Nanobody mutations against a Chitinophagaceae acyltransferase domain protein

The target was the UDP-3-O-[3-hydroxymyristoyl] glucosamine N-acyltransferase non-repeat region domain-containing protein from a Chitinophagaceae bacterium.

Target sequence: MKFDKPVPLTEIAALINAELIGNTTAMATGLNEIHKVEHGDLVFVDHPKYYDTCIRSAASFIIINKQTDFPEEKALLITPDPFEAYQTLVRHFRPFMPSMKMISETSSAGEGMPRANE

Starting nanobody, numbered sequentially: QVQLVESGGGLVQAGGSLRLSCAASGRTFSELYMAWFRQAPGKEREFVAAVSPTDYTRYADSVKGRFTISRDNAKNTVFLQMNSLKPEDTAVYYCAAKTLVQVGIRYRVEQYWGQGTQVTVSS

Co-folded model of the target and the binder:
């Protein structure tokens, strides 16, 4: 999924209520699952077994549930629930798309701006 | 460090319109993620609408098509245009802001709230 325009990493971190570390002035250009990631993409990981795969991928920015070592040109967005954070971003940036059924089905109930009252 | 002051609340008849304003100070406004929440008596505070620093907007399903959020970076102000008001829109409306603050090597989200403005919709 590509964004219509580059989005500041600080805006993404605020939207998903994540802590940000690393290349904090960078701009994200999209998000994808690990199989399709490109430079400028966000990816998520929530299981330590897959941390190294995501960190070594083409993804520039990793939504992750625990701080870990990473290349200095990348950034971590640290949140307790990377999967929910990723789904929030997909829903936030995606225009209405009748063919994108799976992500829409799993997260339709949580569509408001989450955690603004926390 | 961020101060939020709401205005524009009041009493309006069902079907009417109101425009709420929220003036922000204390940080660079163009970096703030801005939102409106509301709380009716005896209920929990609920999300209404948000606008990002790059003008992405979100709305609660209950207000889609009736409410419009916007921001004016020159005036450090976010607005909520409320049309086709219903008695169930009666609540205290709160302005909220999120931004990142550097704490050591990390940037953490901080969230700020205004005092609220009362909106009452009579039938």
């Amino acid at each position: 999924m590509k964004f219509d325009k580059p989005v500041p990493l600080t805006e993404i971190a605020a939207l998903i209520n994540a802590e940000l570390i690393g290349n904090t002035t960078a701009m994200a250009t999209g998000l994808n699952e690990i199989h399709k990631v490109e430079h400028g993409d966000l990816v998520f990981v929530d299981h330590p077994k897959y941390y190294d795969t995501c960190i070594r991928s083409a993804a520039s920015f990793i939504i992750i549930n625990k701080q870990t070592d990473f290349p200095e040109e990348k950034a971590l967005l640290i949140t307790p629930d990377p999967f929910e954070a990723y789904q929030t971003l997909v829903r936030h940036f995606r225009p209405f798309m009748p063919s994108m059924k799976m992500i829409s089905e799993t997260s339709s109930a949580g569509e408001g701006m989450p955690r603004a009252n926390e | 460090q961020v101060q939020l002051v709401e205005s524009g609340g009041g009493l309006v008849q069902a079907g009417g319109s109101l425009r709420l304003s929220c003036a922000a100070s204390g940080r660079t406004f163009s970096e703030l993620y801005m939102a409106w929440f509301r709380q009716a008596p005896g209920k929990e505070r609920e999300f209404v609408a948000a606008v990002s620093p790059t003008d992405y907007t979100r709305y609660a399903d209950s207000v889609k098509g009736r409410f419009t959020i916007s921001r004016d970076n020159a005036k450090n102000t976010v607005f909520l245009q409320m049309n086709s008001l219903k008695p169930e829109d009666t609540a205290v409306y709160y302005c909220a802001a999120k931004t990142l603050v550097q704490v050591g090597i990390r940037y953490r989200v901080e969230q700020y709230w205004g005092q609220g403005t009362q909106v009452t919709v009579s039938s």

Every structure and binding effect described here was predicted by computation, not measured.

Trial 1 applied R58Y+I105V+Y107W to the starting binder, the first incumbent. Its Arg58 had formed a salt bridge with target Glu111, Ile105 touched target Ile21, and Tyr107 lay against target Leu20 and Thr24. The predicted grip neither tightened nor loosened appreciably, so the incumbent stayed. In a shifted pose, Tyr58 met target His92, Val105 still touched Ile21, and Trp107 kept a backbone hydrogen bond to Leu20. The salt bridge therefore seemed replaceable.

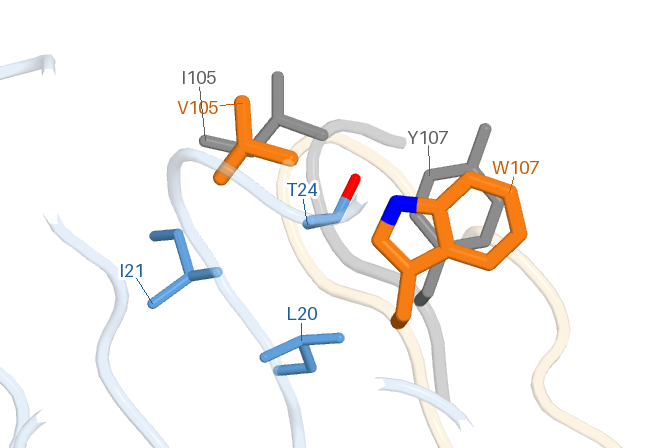
Y107W and I105V near target Leu20, Ile21 and Thr24, with the old binder laid onto the new pose, old side chains gray, new ones orange and target residues blue. Throughout, dashed lines are the polar contacts of just the one model drawn; the text follows the consensus of the predictions, so the two can differ.

Trial 2 was Y56S+L100T+R106E. Tyr56 had rested on target His92 and Phe93, and Leu100 on target Thr10, Ala13 and Leu20, while Arg106 paired with target Glu19 and hydrogen-bonded to Gln67. With these mutations, the complex was expected to be far less stable. No reliable pose emerged, but placing a carboxylate beside Glu19 and removing an aromatic ring were both plausible costs.

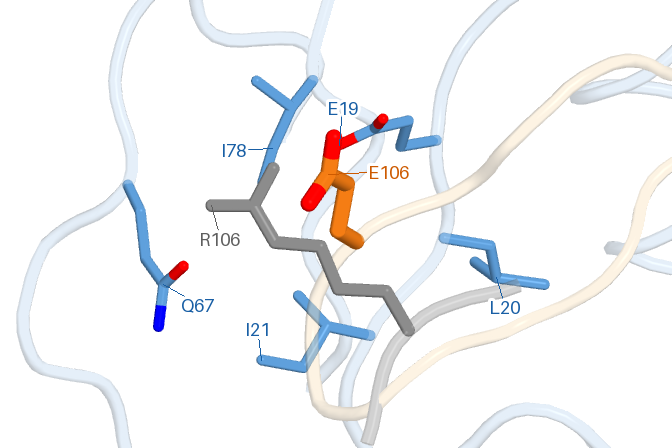
R106E laid onto the earlier pose, near target Glu19, Ile21 and Gln67.

Trial 3, L100H+R106Y+Q111Y, replaced the same leucine and arginine along with binder Gln111, which had hydrogen-bonded to the backbone of target Ala116. Relative to the incumbent, it greatly weakened the predicted association. The binder could not be placed with confidence. Losing a positive charge opposite target Glu19 may again have contributed.

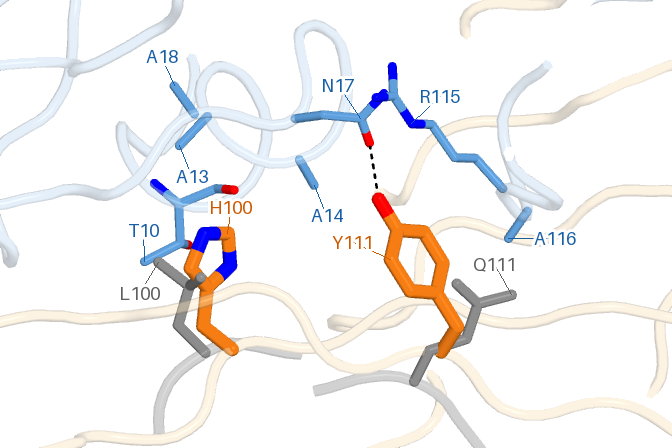
L100H and Q111Y with target Thr10, Ala13, Ala14 and Ala116.

Trial 4, R58Y+K98N+L100V, revisited binder Arg58 and Leu100 and also changed Lys98, which had touched target Ala14 and Ala116 and hydrogen-bonded to the Ala14 backbone. According to the prediction, the variant bound far worse than the incumbent. Its pose was uncertain. R58Y had been tolerated in trial 1, so suspicion fell on the shorter Asn98 or the branched Val100.

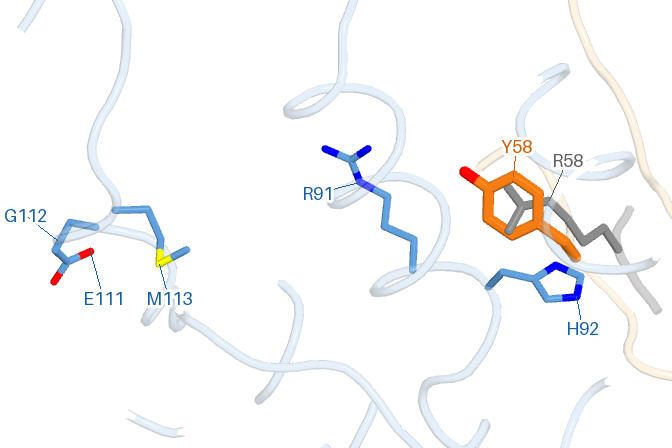
R58Y with target Arg91, His92 and Glu111.

Trial 5, P53R+R58N+Q111M, changed Pro53, which sat against target Glu11, and the binder's partners for target Glu111 and Ala116. The modelled grip loosened sharply. No dependable structure showed why, although a long arginine may have fitted poorly where compact proline had shaped CDR2.

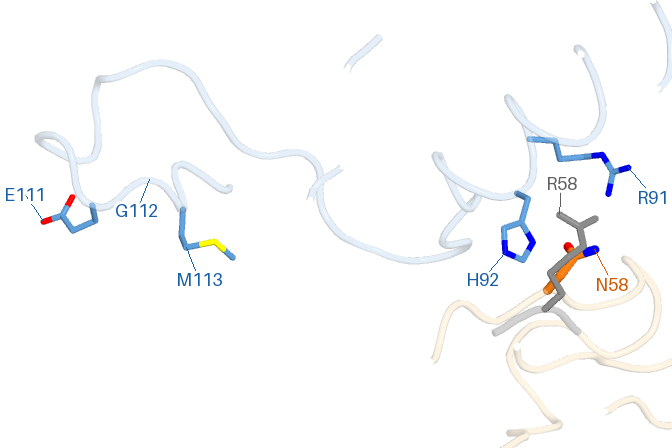
R58N with target Arg91, His92 and Glu111.

Trial 6 was Y33L+R58E+Q111E. Tyr33 had touched target Leu15, while binder Arg58 and Gln111 held target Glu111 and Ala116, respectively. With these mutations, the complex was predicted to be more stable, and the variant became the incumbent. The pose shifted: Leu33 stayed on Leu15, Glu58 hydrogen-bonded to target His92, binder Glu111 only grazed target Asn17, and Lys98 lost its bond to the target Ala14 backbone. The bond to histidine may have helped, but no mutation was tested alone.

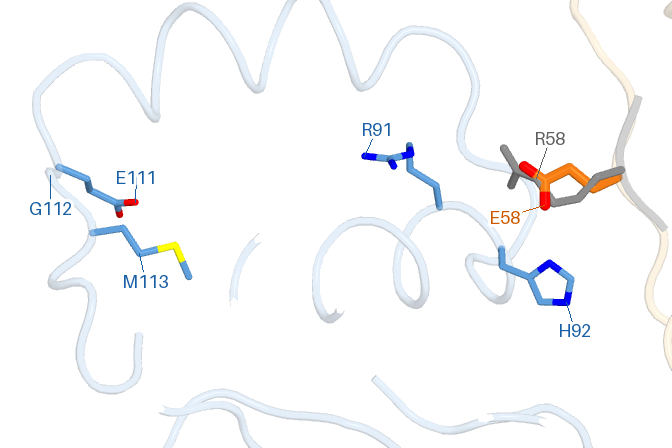
R58E with target Arg91, His92 and Glu111.

Trial 7 added R106K+Y107M+V109M to this incumbent, in which Arg106 engaged target Glu19 and Gln67, Tyr107 target Leu20 and Thr24, and Val109 target Asn17. Relative to the incumbent, the mutations weakened the computed association. In a shifted pose, Lys106 and Met107 kept their partners and gained others, and Lys98 regained its backbone bond, but Met109 merely brushed target Ala14 and Asn17. Poorer packing there was a possible cause, though the contacts did not clearly explain the loss.

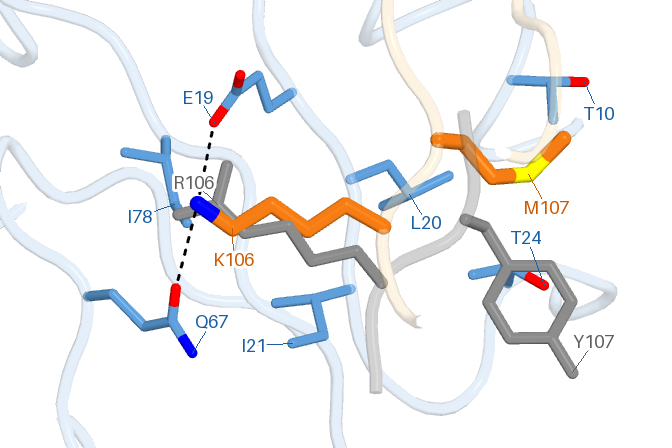
R106K and Y107M with target Glu19, Leu20, Thr24 and Gln67.

Trial 8, T54I+Y107W+V109I, changed binder Tyr107 and Val109 again, plus Thr54, which had hydrogen-bonded to target Lys5 and Glu11. The variant was predicted to bind far worse than the incumbent, and no trustworthy pose was found. Trp107 had been tolerated earlier, so a likelier cause was the loss of the threonine hydroxyl, whose bond to Glu11 isoleucine could not replace.

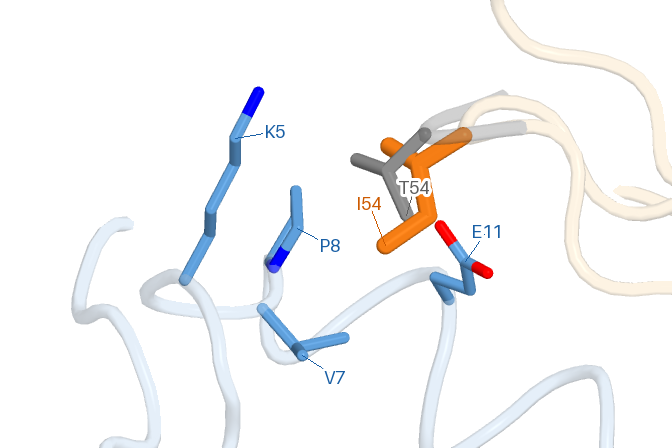
T54I with target Lys5, Val7, Pro8 and Glu11.

Trial 9 was L33E+Y56W+L100N. Leu33 had contacted target Leu15, Tyr56 target His92 and Phe93, and Leu100 target Thr10, Ala13, Ala14 and Leu20. The predicted grip became much looser, with no settled pose. Charged or polar groups on these largely nonpolar patches may have given up water without finding partners.

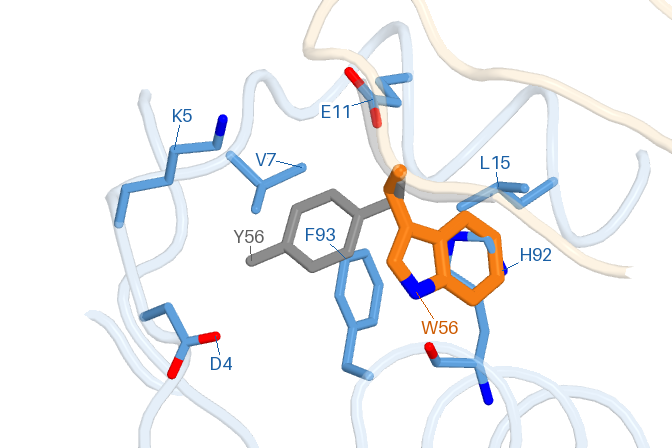
Y56W laid onto the earlier pose, near target Lys5, His92 and Phe93.

Trial 10 was K98N+R108Q+E111Q. Lys98 had touched target Ala14 and hydrogen-bonded to Asn17, Arg108 formed a salt bridge with target Glu19, and binder Glu111 skimmed Asn17. Given these mutations, the complex was expected to be far less stable. Its geometry remained unresolved. Gln111 merely restored a starting residue, which pointed toward the loss of the long, basic side chains.

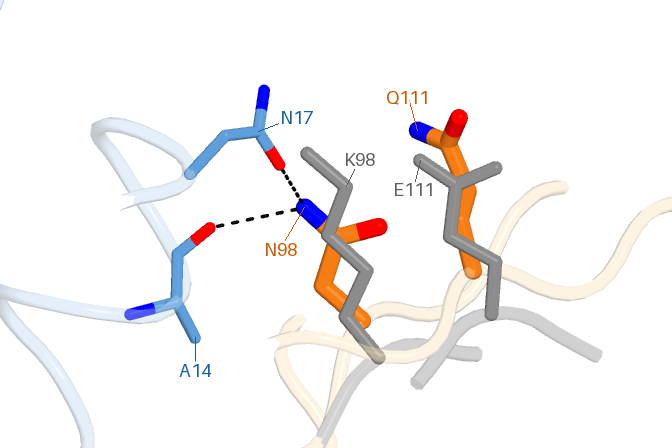
K98N and E111Q with target Ala14 and Asn17.

Trial 11 was L100E+I105S+Y107V. Leu100 had leaned on the target helix around Ala13, Ile105 on target Ile21, and Tyr107 on target Thr24 while bonding to the Leu20 backbone. Relative to the incumbent, the modelled association was much weaker. There was no reliable pose to inspect, but trading nonpolar contacts for a charge and smaller side chains probably hurt.

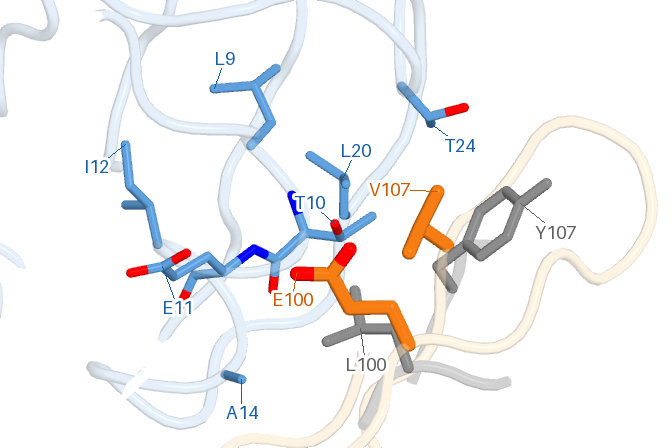
L100E and Y107V laid onto the earlier pose, near target Thr10, Ala14, Leu20 and Thr24.

Trial 12, Y56F+K98Y+E111W, altered the binder's tyrosine on target His92 and Phe93, its lysine on target Ala14 and Asn17, and its glutamate near Asn17. According to the prediction, the variant bound far worse than the incumbent. Its placement was uncertain. Bulky rings at binder positions 98 and 111 seemed likelier causes than the missing hydroxyl at 56.

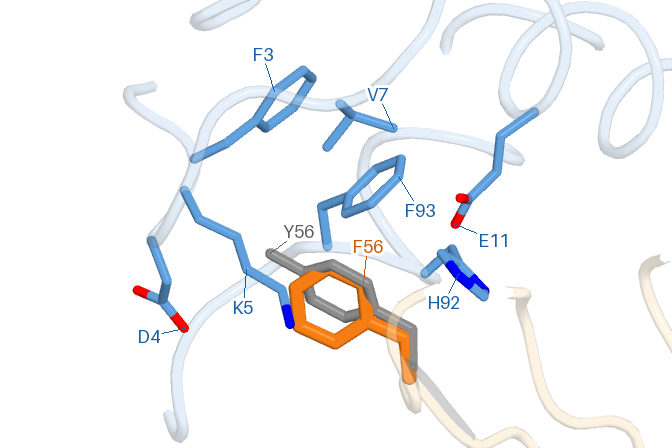
Y56F laid onto the earlier pose, near target Lys5, Val7, His92 and Phe93.

Trial 13, L33W+K98L+V109Y, replaced binder residues that had rested on target Leu15, Ala14 and Asn17, respectively. The computed grip loosened greatly. The binder took a different pose, with Trp33 on target Val90, Arg91 and Met97, Leu98 on target Met97 and Pro98, and Tyr109 hydrogen-bonded to target Arg94. The original site may not have accommodated the larger rings or the loss of lysine.

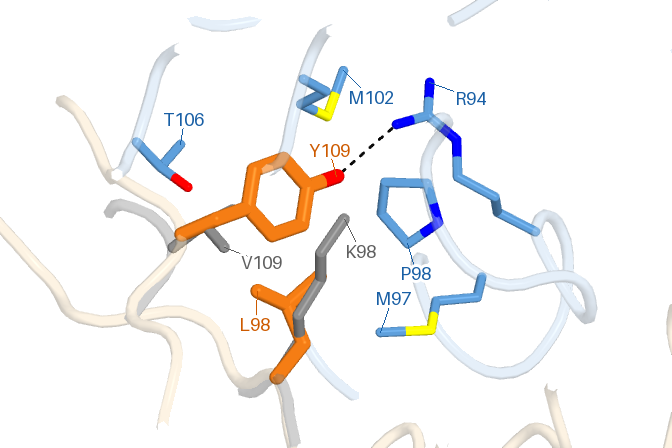
V109Y and K98L near target Arg94, Met97 and Pro98, with the old binder laid onto the new pose.

Trial 14 was L33Y+Y107L+R108L. Leu33 had met target Leu15, Tyr107 target Leu20 and Thr24, and Arg108 target Glu19. With these mutations, the predicted complex was far less stable. The binder again sat differently: Tyr33 touched target Phe96, Met97 and Met100, Leu107 touched target Glu33, Phe44, Phe83 and Tyr86, and Leu108 had no lasting partner. Since Tyr33 belonged to the starting design, the CDR3 changes were the more probable cause.

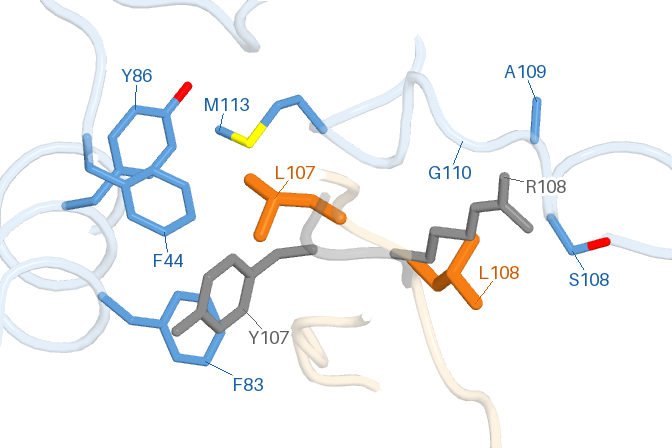
Y107L and R108L near target Phe44, Phe83 and Tyr86, with the old binder laid onto the new pose.

Trial 15 was A50N+T99V+L100A. Binder Ala50 and Thr99 had made no consistent contact, whereas Leu100 touched target Thr10, Ala13, Ala14 and Leu20. Relative to the incumbent, the mutations strengthened the predicted association, and all were carried forward. Asn50 and Val99 only grazed the target, and Ala100 kept just Thr10. However, Tyr107 now packed against target Thr10 and Leu20, and Glu58 against target His92. Alanine, smaller than every earlier replacement for Leu100, may have let the binder settle closer, though its effect was not isolated.

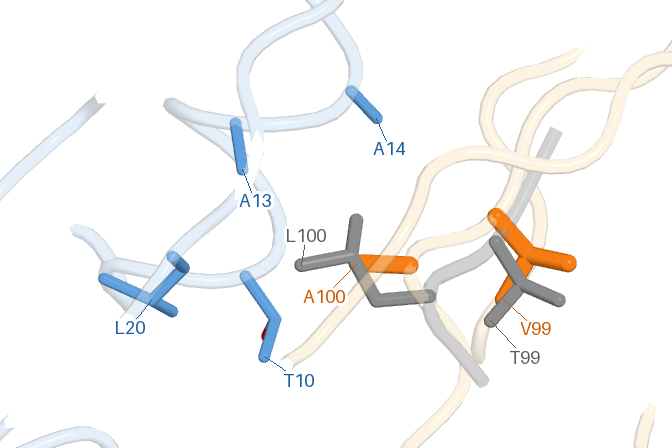
L100A and T99V with target Thr10, Ala13, Ala14 and Leu20.

Trial 16 was P53Y+R108Y+V109S. Pro53 had touched target Glu11, Arg108 paired with target Glu19, and Val109 lay on target Ala14 and Asn17. The variant was computed to bind far worse than the incumbent, and no convincing pose appeared. Crowding near Glu11, a lost salt bridge and reduced packing could each have contributed.

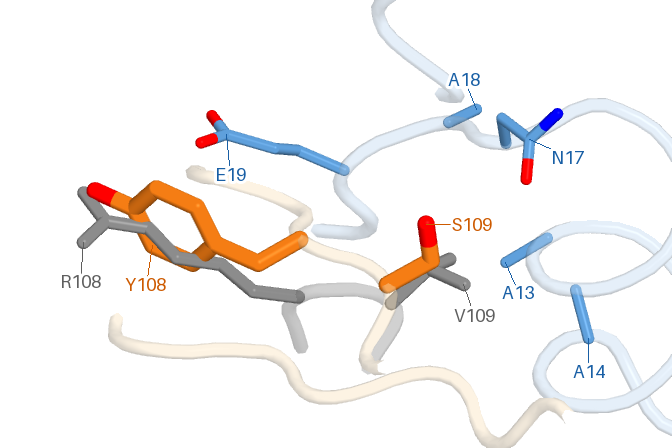
V109S and R108Y laid onto the earlier pose, near target Ala14, Asn17 and Glu19.

Trial 17 was S52L+Y56F+E58R. Ser52 had hydrogen-bonded to target Glu11, Tyr56 to the target Asp4 backbone, and Glu58 to target His92. The predicted grip tightened, making this variant the incumbent. Leu52 reached target Leu15, His92 and Phe93, and Phe56 lay against target Asp4, Lys5, Val7 and Phe93. Arg58 formed a salt bridge with target Glu118, despite sitting near the like charge of target Arg91. Binder Asn50 and Lys98 gained hydrogen bonds to target His92 and the Ala14 backbone, respectively. Covering the hydrophobic patch, together with these new bonds, plausibly outweighed what was lost.

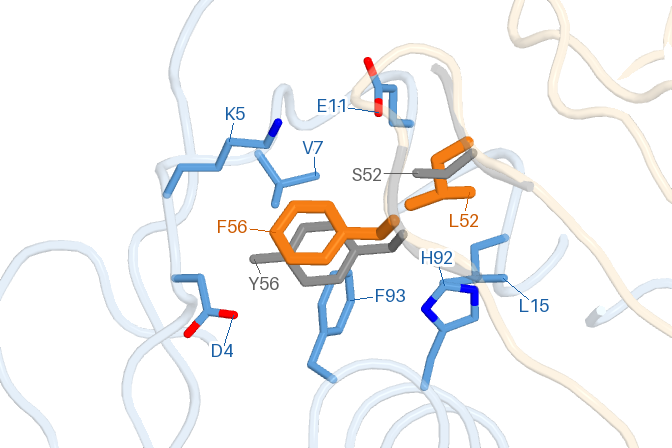
Y56F and S52L with target Val7, Leu15, His92 and Phe93.

Trial 18 was F56Y+V101T+E111Q. Phe56 had touched target Asp4, Lys5, Val7 and Phe93, binder Val101 had no regular partner, and binder Glu111 scarcely reached target Ala116. According to the prediction, the variant bound about as well as the incumbent, which was retained. Tyr56 hydrogen-bonded to the Asp4 and Lys5 backbone, while Thr101 and Gln111 made no lasting contact. The hydroxyl's bonds may only have repaid the cost of shedding water.

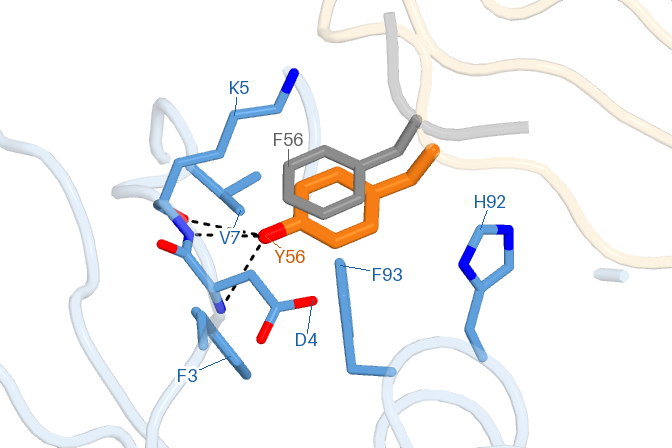
F56Y with target Asp4, Lys5, Val7 and Phe93.

The best design came from trial 17 and was predicted to bind far better than the start, with a confidently modelled interface. It carried Y33L+A50N+S52L+Y56F+T99V+L100A+Q111E, position 58 having returned to arginine.

Final sequence: QVQLVESGGGLVQAGGSLRLSCAASGRTFSELLMAWFRQAPGKEREFVANVLPTDFTRYADSVKGRFTISRDNAKNTVFLQMNSLKPEDTAVYYCAAKVAVQVGIRYRVEEYWGQGTQVTVSS

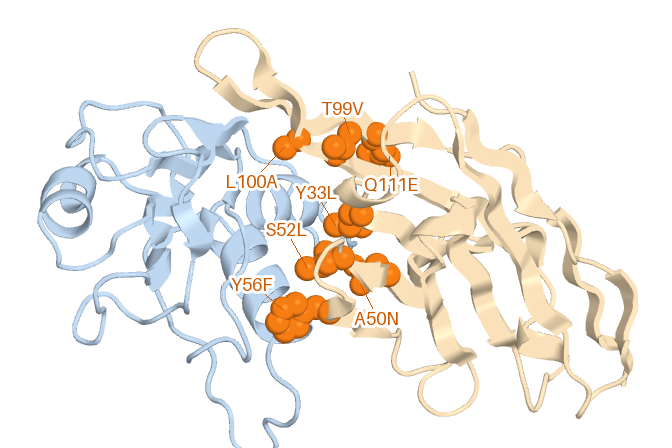
The whole final complex, with the target pale blue, the binder pale orange and side chains that differ from the start as orange spheres.

The predictions favored a binder that covered target Val7, Leu15, His92 and Phe93 with nonpolar side chains: leucines at 33 and 52, and phenylalanine or tyrosine at 56. Beside these, they favored Asn50 bonding to target His92, and compact Pro53 and hydroxyl-bearing Thr54 at target Glu11. In CDR3 they favored Lys98 reaching the target backbone, small Ala100 and Val109 against the target helix, an aromatic residue at 107 with its backbone paired to target Leu20, and arginines at 106 and 108 facing target Glu19. Binder position 58 accepted either charge, and 111 accepted glutamate or glutamine.

The predictions disfavored variants that replaced binder Pro53, Thr54, Lys98, Arg106, Arg108 or Val109, put polar residues or valine at 100, or put bulky ones at 111. Because every trial combined mutations, these preferences were inferred from groups of changes and were not established for any single position.